Designing a minibinder against an SseB-like protein from Lentzea

The surface this binder covers combines an exposed strand edge, a largely nonpolar patch beside it and a long loop, with helices at the margins. It belongs to a type III secretion system SseB-like protein from Lentzea, possibly a single domain of that protein. Every structure here is computed, and every gain, loss or tie in binding is an estimate rather than a measurement.

Target sequence: MHDENEAVAHARRYREGGGNPEAFLRAFRESTVYLQRIDPLSLPVVSIEGLNWLAAFSSPERLQEHLAARGESTEAHYLAVTGERLLDHYLPALPRNTGVVFDNGAEHMMSLPPVRGIVADELAVDA

Starting binder, 65 residues: MIKKKKIKVSKKFIESLFYLTKEWIKYTKDEEMKKSLEKLYKIMLKIYEKMEKGEEPEYELQKIQ

Predicted complex (target, then binder):
């Protein structure tokens, strides 16, 4: 019996070449994901040449593993939200052109790029 | 409040993002999304090409609300 997060299951299937990106997006939106909070007021966003990426994790354990691999404190607070709230509520408060990286460091790592159909149109790279 | 701090990101991270963008384009059937992805792809291709030439793309960590 599988105890896997539905978004993780779709991400793995996708990486194996049989995935459905729309099914992954739907599963992500319905899932609880975990974000590092730097302090009570801040979320970490990595900017690369004008594109921004916010890391989200399928479990607190994966977030902690990510922090440990980077040599960072594992005592950081986290925010638990649905993928839907992340995309529809939190991204509008961040700079435009911000996408999400799901389970960075895992073999099933997946992106939610900042494009129409994934983020609100006004937040997408072609807005 | 936005605070910016330069950080280094791994080559593997950038390669993964570039690869995943190509896979989104390959498999999506939504034409509006595909057009948006293709614009993103062009931006990411420039980043990837800098990396392949041994150049370092600009990186920043932002702490946002």

The binder's first helix lays Phe13, Leu20 and Trp24 across a target surface that includes Met109, Met110 and Ser111. Its second helix follows the target's loop around Pro113 to Ile118, and its C-terminal strand pairs with the target's strand from Leu43 to Ser47. All mutations are in the binder, and each mutant is built from and compared with the best design so far.

Against the starting design, Met33 to Gln likely loses on binding. The methionine, in the second helix, rests against the target's Arg116, Gly117 and Ile118. Glutamine hydrogen-bonds to the backbone of Arg116 but gives up the other two residues, and some backbone pairing along the binder's C-terminal stretch also disappears. A polar amide seems a poor substitute for nonpolar cover here, and the methionine stays.

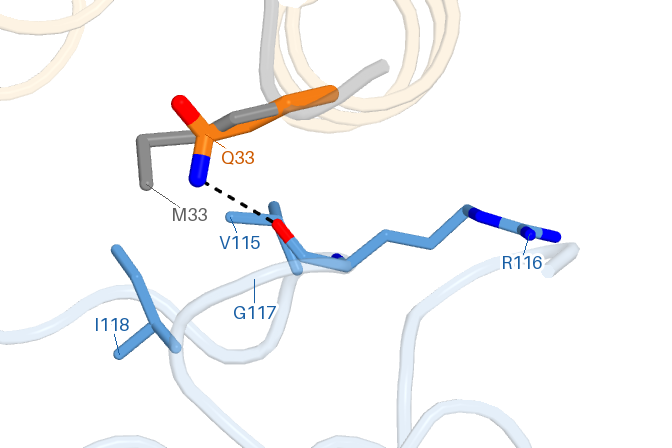
Met33 to Gln near the target's Arg116, Gly117 and Ile118, with the old side chain in gray, the new one in orange and target residues in blue. Throughout, dashed lines are the polar contacts of just the one model drawn; the description keeps to bonds found in a majority of the models.

With Leu40 to Asn and Ile64 to Arg together, predicted binding moves sharply downward. Leu40, in the second helix, fits among the target's Leu51, Pro113, Val115 and Val125, which asparagine only grazes. Ile64, in the strand, loses its backbone bond to the target's Leu43 and its contacts with Val45, Leu94 and Pro95. Both mutations put polar groups into greasy surroundings, so this mutant cannot assign the blame. Neither is kept.

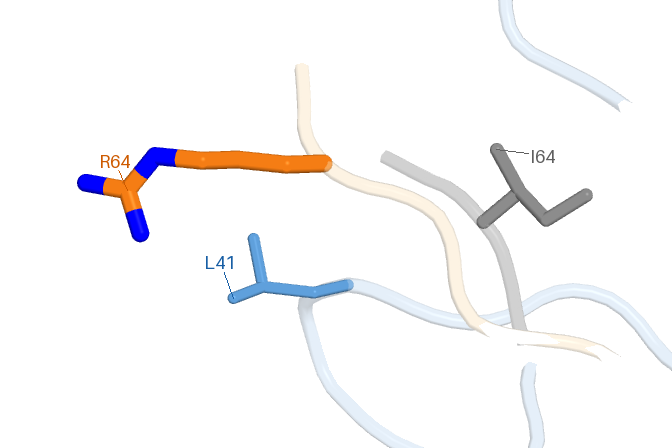
Ile64 to Arg near the target's Leu41, with the old binder laid onto the new pose.

In the mutant combining Glu32 to Pro and Ile64 to Met, engagement with the target likely remains steady. Proline removes a salt bridge from the second helix to the target's Arg116, but also a nearby repulsion with its Asp121, and these may offset each other. Methionine still reaches the target's Leu94 and Pro95, without the Val45 contact or the Leu43 backbone bond. As with any tie, the best design so far stands.

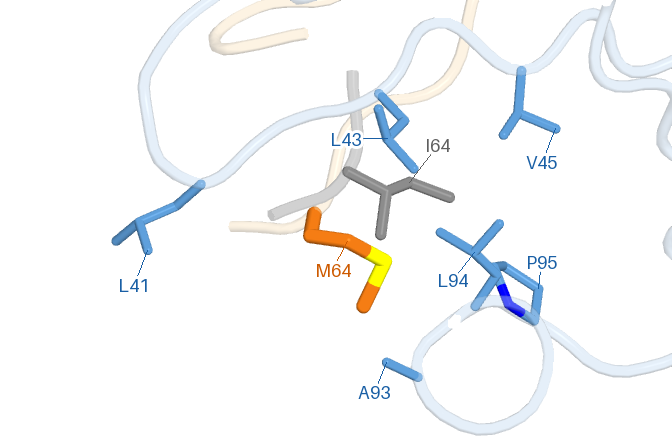
Ile64 to Met beside the target's Leu43, Val45, Leu94 and Pro95.

The predicted effect of Tyr27 to Asn with Lys39 to Glu is to strengthen binding. At the end of the first helix, tyrosine touches the target's Pro21, whereas the smaller asparagine touches Tyr14 as well. In the second helix, glutamate keeps lysine's contact with the target's Asp126 but loses its hold on Val125. Meanwhile the binder's Ile43 picks up Val125, and its Trp24 trades the target's Leu112 for Phe24. An acid beside an aspartate is no obvious advantage, so the gain may come from this resettling. Neither mutation can claim it alone, and both are carried forward.

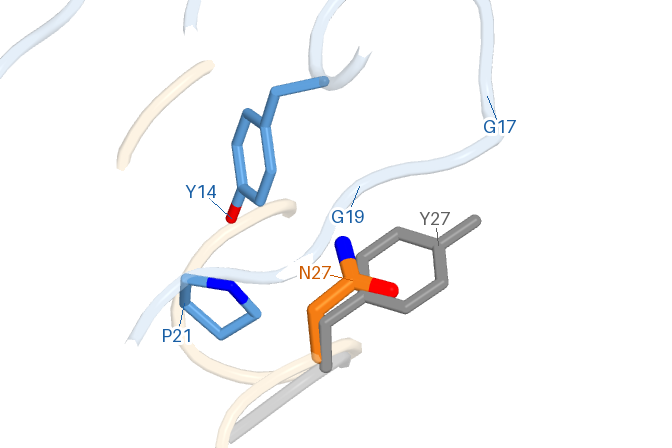
Tyr27 to Asn beside the target's Tyr14 and Pro21.

Introduced together, Leu20 to Phe and Ile64 to Lys give a predicted affinity that is severely compromised. Leu20 sits in the first helix against the target's Arg15, Met109, Met110 and Ser111. Phenylalanine gains Tyr14 but loses Arg15 and Met109, and the binder's neighboring Trp24 loses the target's Phe24, Met110 and a hydrogen bond to Ser111. Lys64 retains the target's Leu94, isoleucine's only steady partner in the current model, and adds Ala93. The disruption centers on the helix, suggesting that the ring is too bulky. Both mutations are dropped.

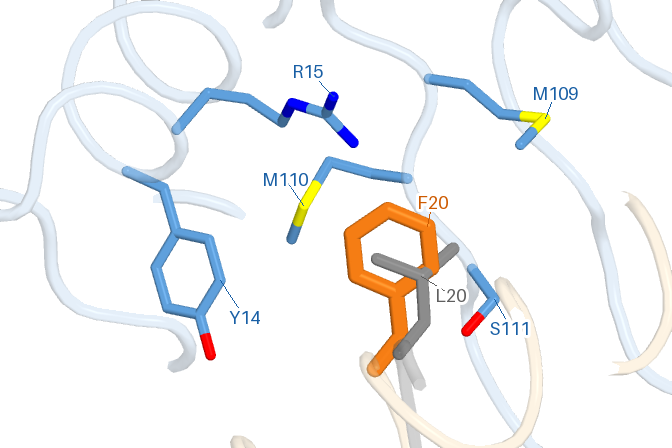
Leu20 to Phe among the target's Tyr14, Arg15, Met109, Met110 and Ser111.

Against the best design so far, Ile64 to Lys alone likely ties on binding. The lysine lies along the target's Leu94 and Pro95, where its hydrocarbon stem can plausibly stand in for isoleucine. It is not kept, but it clarifies the previous mutant: that large loss probably comes from phenylalanine at position 20.

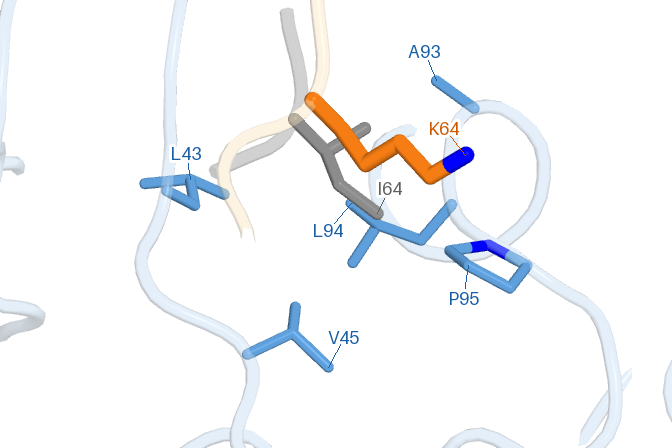
Ile64 to Lys beside the target's Leu94 and Pro95.

Per the model, binding after Phe13 to Ala and Tyr59 to Glu moves neither up nor down. Phe13, in the first helix, touches the target's Ile48, Val101, Asn104 and Met109, while alanine has no lasting contact. Glutamate, at the start of the strand, remains against the target's Ile48 as tyrosine does. The contacts do not explain why losing so much packing costs nothing. Either the ring matters less than it appears or the two mutations compensate, and neither is adopted.

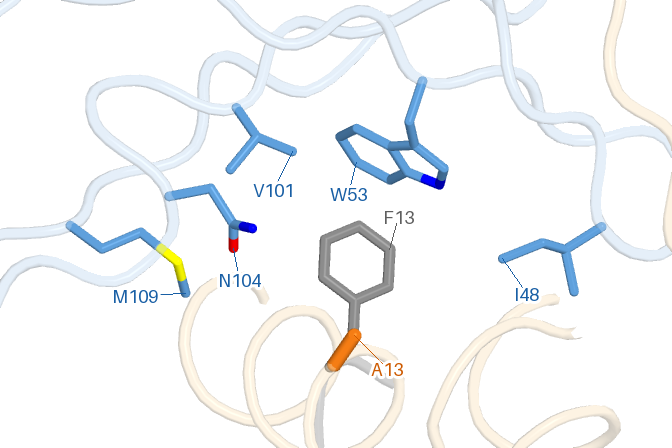
Phe13 to Ala facing the target's Ile48, Val101, Asn104 and Met109.

The Tyr59 to Thr mutant's engagement with the target likely intensifies. Threonine gives up tyrosine's packing against the target's Ile48 and only brushes Val46, Ser47 and Ile48, while farther along the strand the binder's Lys63 gains a salt bridge to the target's Asp39. The local contacts do not account for the gain. Threonine's branched side chain favors an extended backbone, so it may help the strand lie well against its partner. It joins the best design so far.

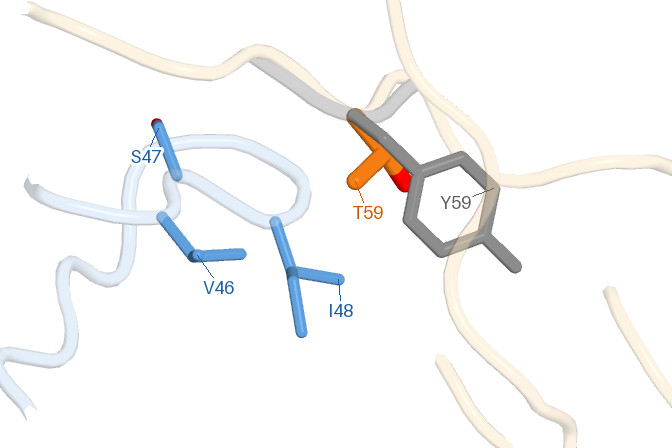
Tyr59 to Thr alongside the target's Val46, Ser47 and Ile48.

Gln62 to Leu is predicted to strengthen binding. In the middle of the strand, glutamine currently offers just a backbone hydrogen bond to the target's Val45. Leucine preserves that bond and adds side-chain packing against Val45 and Ser47. Nonpolar contact laid over intact strand pairing is the likely benefit, and the leucine is carried forward.

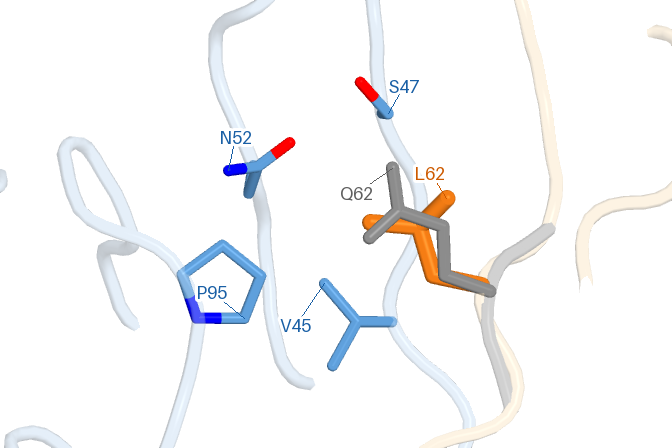
Gln62 to Leu over the target's Val45 and Ser47.

Introduced into the binder, Pro57 to Phe gives a much lower predicted affinity. The proline lies in the loop before the strand, against the target's Glu49. Phenylalanine touches Ile48 too, but the binder's Ile7 and Ile14 lose the target's Val46 and Ile48, and Trp24 loses a backbone bond to its Tyr14. The ring may crowd its neighbors, or the loop may need proline's rigidity. Proline stays.

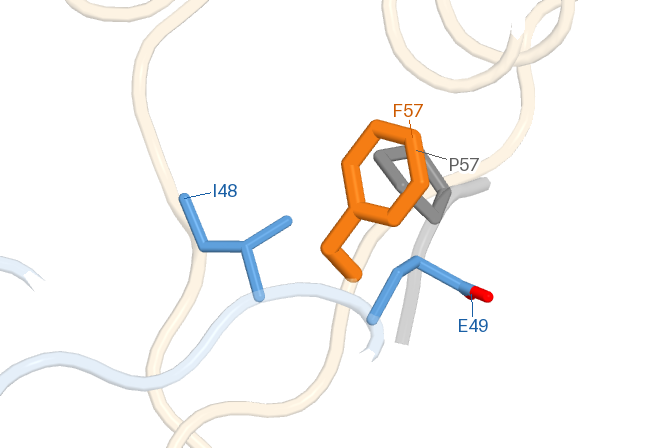
Pro57 to Phe next to the target's Ile48 and Glu49.

Against the best design so far, Lys35 to Ile likely ties on binding. Both side chains, in the second helix, merely skim the target's Arg116, although the binder's Glu32 gains a backbone hydrogen bond to it. A nonpolar residue seems to earn little with so little to cover, and the lysine remains.

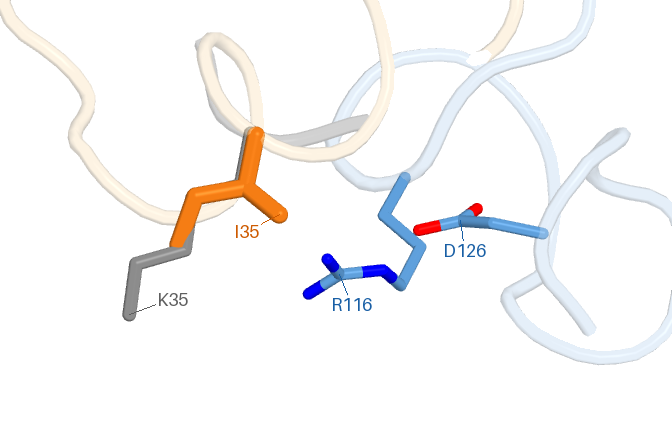
Lys35 to Ile near the target's Arg116 and Asp126.

After Glu23 to Gln, modelled binding moves neither up nor down. Either residue, in the first helix, leans on the target's Tyr14 and makes a backbone hydrogen bond with it. The two are nearly the same shape, so the charge appears unimportant. Glutamate is retained.

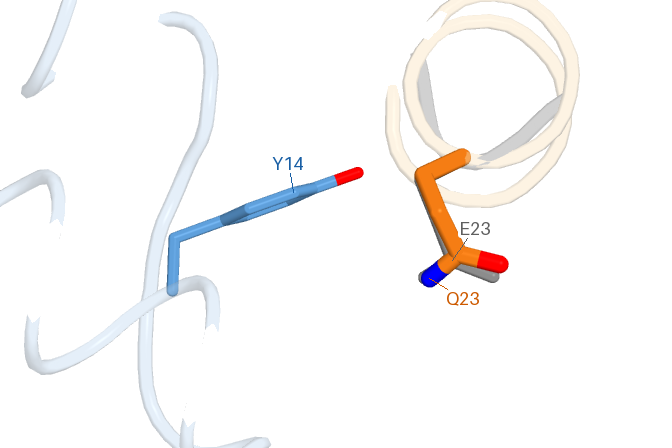
Glu23 to Gln against the target's Tyr14.

The Phe13 to Leu mutant's engagement likely remains steady. Leucine loses the ring's contacts with the target's Ile48 and Val101 and makes only glancing contact with Asn104 and Met109. Together with the earlier alanine, this suggests that the ring is dispensable despite its broad footprint. With nothing gained, phenylalanine stays.

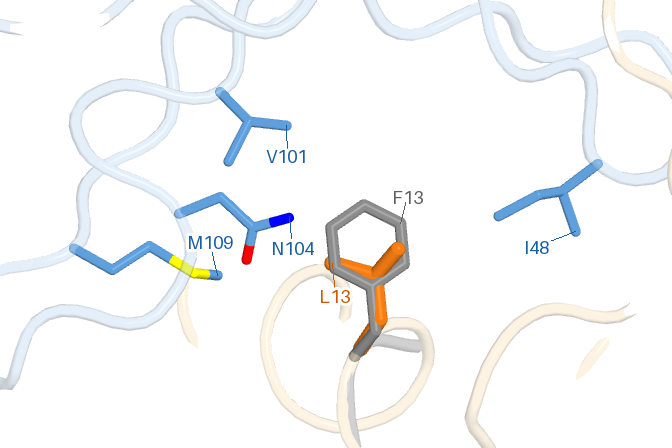
Phe13 to Leu facing the target's Ile48, Val101, Asn104 and Met109.

Ile64 to Val is expected to leave binding as it is. The shorter side chain no longer reaches the target's Val45 or Pro95, but the Leu94 contact and the backbone bond to Leu43 survive, and the binder's Ile2 picks up Pro95. This end of the strand looks tolerant, and isoleucine remains.

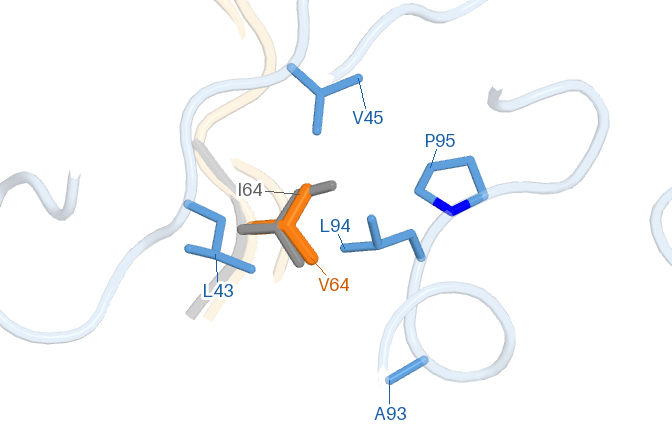
Ile64 to Val near the target's Leu43, Val45, Leu94 and Pro95.

Together, Glu39 to Asn and Leu40 to Ala give a predicted affinity that is compromised. Asparagine shifts from the target's Asp126 to Ala127. Alanine leaves the target's Leu51 and Pro113 and scarcely reaches Val115 and Val125. Both mutants that replace Leu40 lose this packing and fare worse, which points to the leucine, though neither changes it alone. The pair is dropped.

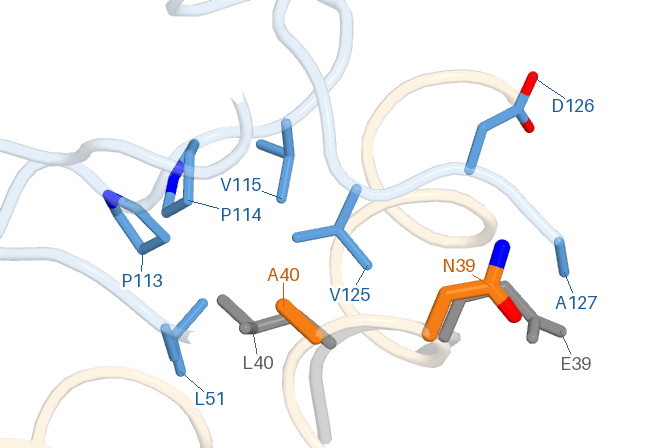
Leu40 to Ala and Glu39 to Asn near the target's Leu51, Pro113, Val115, Val125, Asp126 and Ala127.

Against the best design so far, Asn27 to Leu likely ties on binding. Leucine touches the target's Tyr14 and Pro21 just as asparagine does. The two are similar in size, so fit may count for more than polarity here. Asparagine is retained.

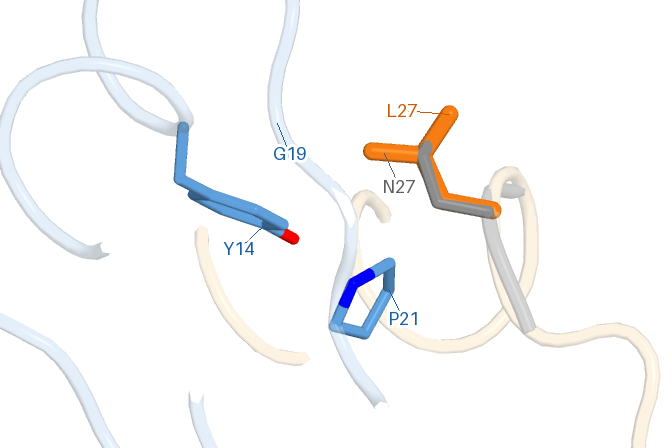
Asn27 to Leu beside the target's Tyr14 and Pro21.

With Lys63 to Ile and Ile64 to Val, modelled binding moves neither way. Position 63 loosens its contact with the target's Ile38, and valine again keeps Leu94 and the Leu43 backbone bond. Since valine alone ties, the lysine also seems to contribute little. Neither mutation is kept.

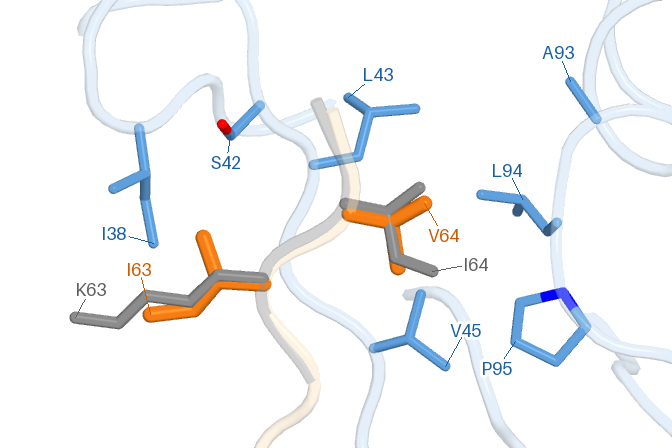
Ile64 to Val and Lys63 to Ile near the target's Ile38, Leu43, Val45 and Leu94.

The Thr28 to Ser mutant's engagement likely remains steady. Threonine, in the loop between the helices, hydrogen-bonds to the target's Glu22, whereas serine only grazes Pro21. Water can probably replace such a bond at the rim of the interface. Threonine stays.

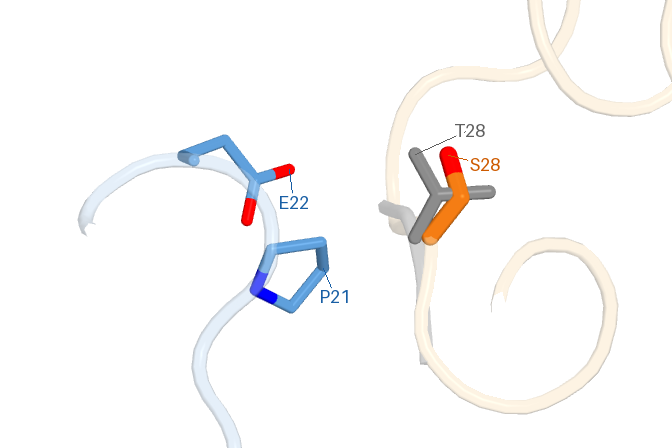
Thr28 to Ser near the target's Pro21 and Glu22.

The best design overall carries Tyr27 to Asn, Lys39 to Glu, Tyr59 to Thr and Gln62 to Leu. It is predicted to bind far better than the starting design, with a confidently modelled interface.

Final binder: MIKKKKIKVSKKFIESLFYLTKEWIKNTKDEEMKKSLEELYKIMLKIYEKMEKGEEPETELLKIQ

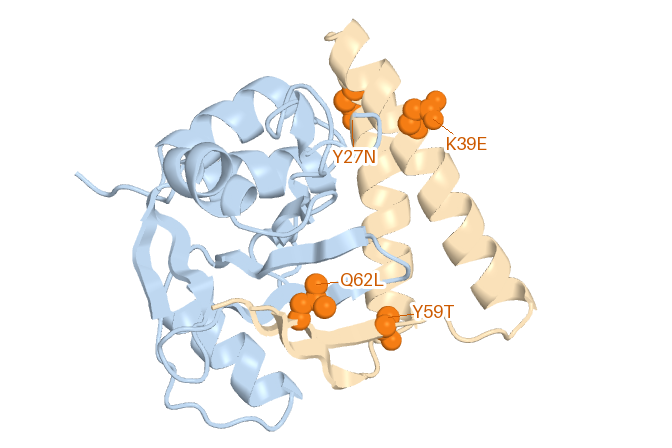
The whole final complex, with the target in pale blue, the binder in pale orange and the side chains that differ from the start as orange spheres.

The predictions favor a binder that pairs its backbone with the target's strand from Leu43 to Ser47, with proline at binder position 57, threonine at 59 and leucine at 62 covering the target's Val45. They favor nonpolar helix residues of the right size: leucine at 20 against the target's Met109 to Ser111, methionine at 33 over its Gly117 and Ile118, and probably leucine at 40 among its Leu51, Pro113, Val115 and Val125. Trp24 and Ser36 make extensive contacts but are never varied. Asn27 and Glu39 are favored as a pair, with leucine serving equally at 27, while positions 13, 23, 28, 32, 35, 63 and 64 accept at least some substitutions. The changes to avoid are phenylalanine at 57 and probably at 20, a polar amide at 33, and probably a small or polar residue at 40.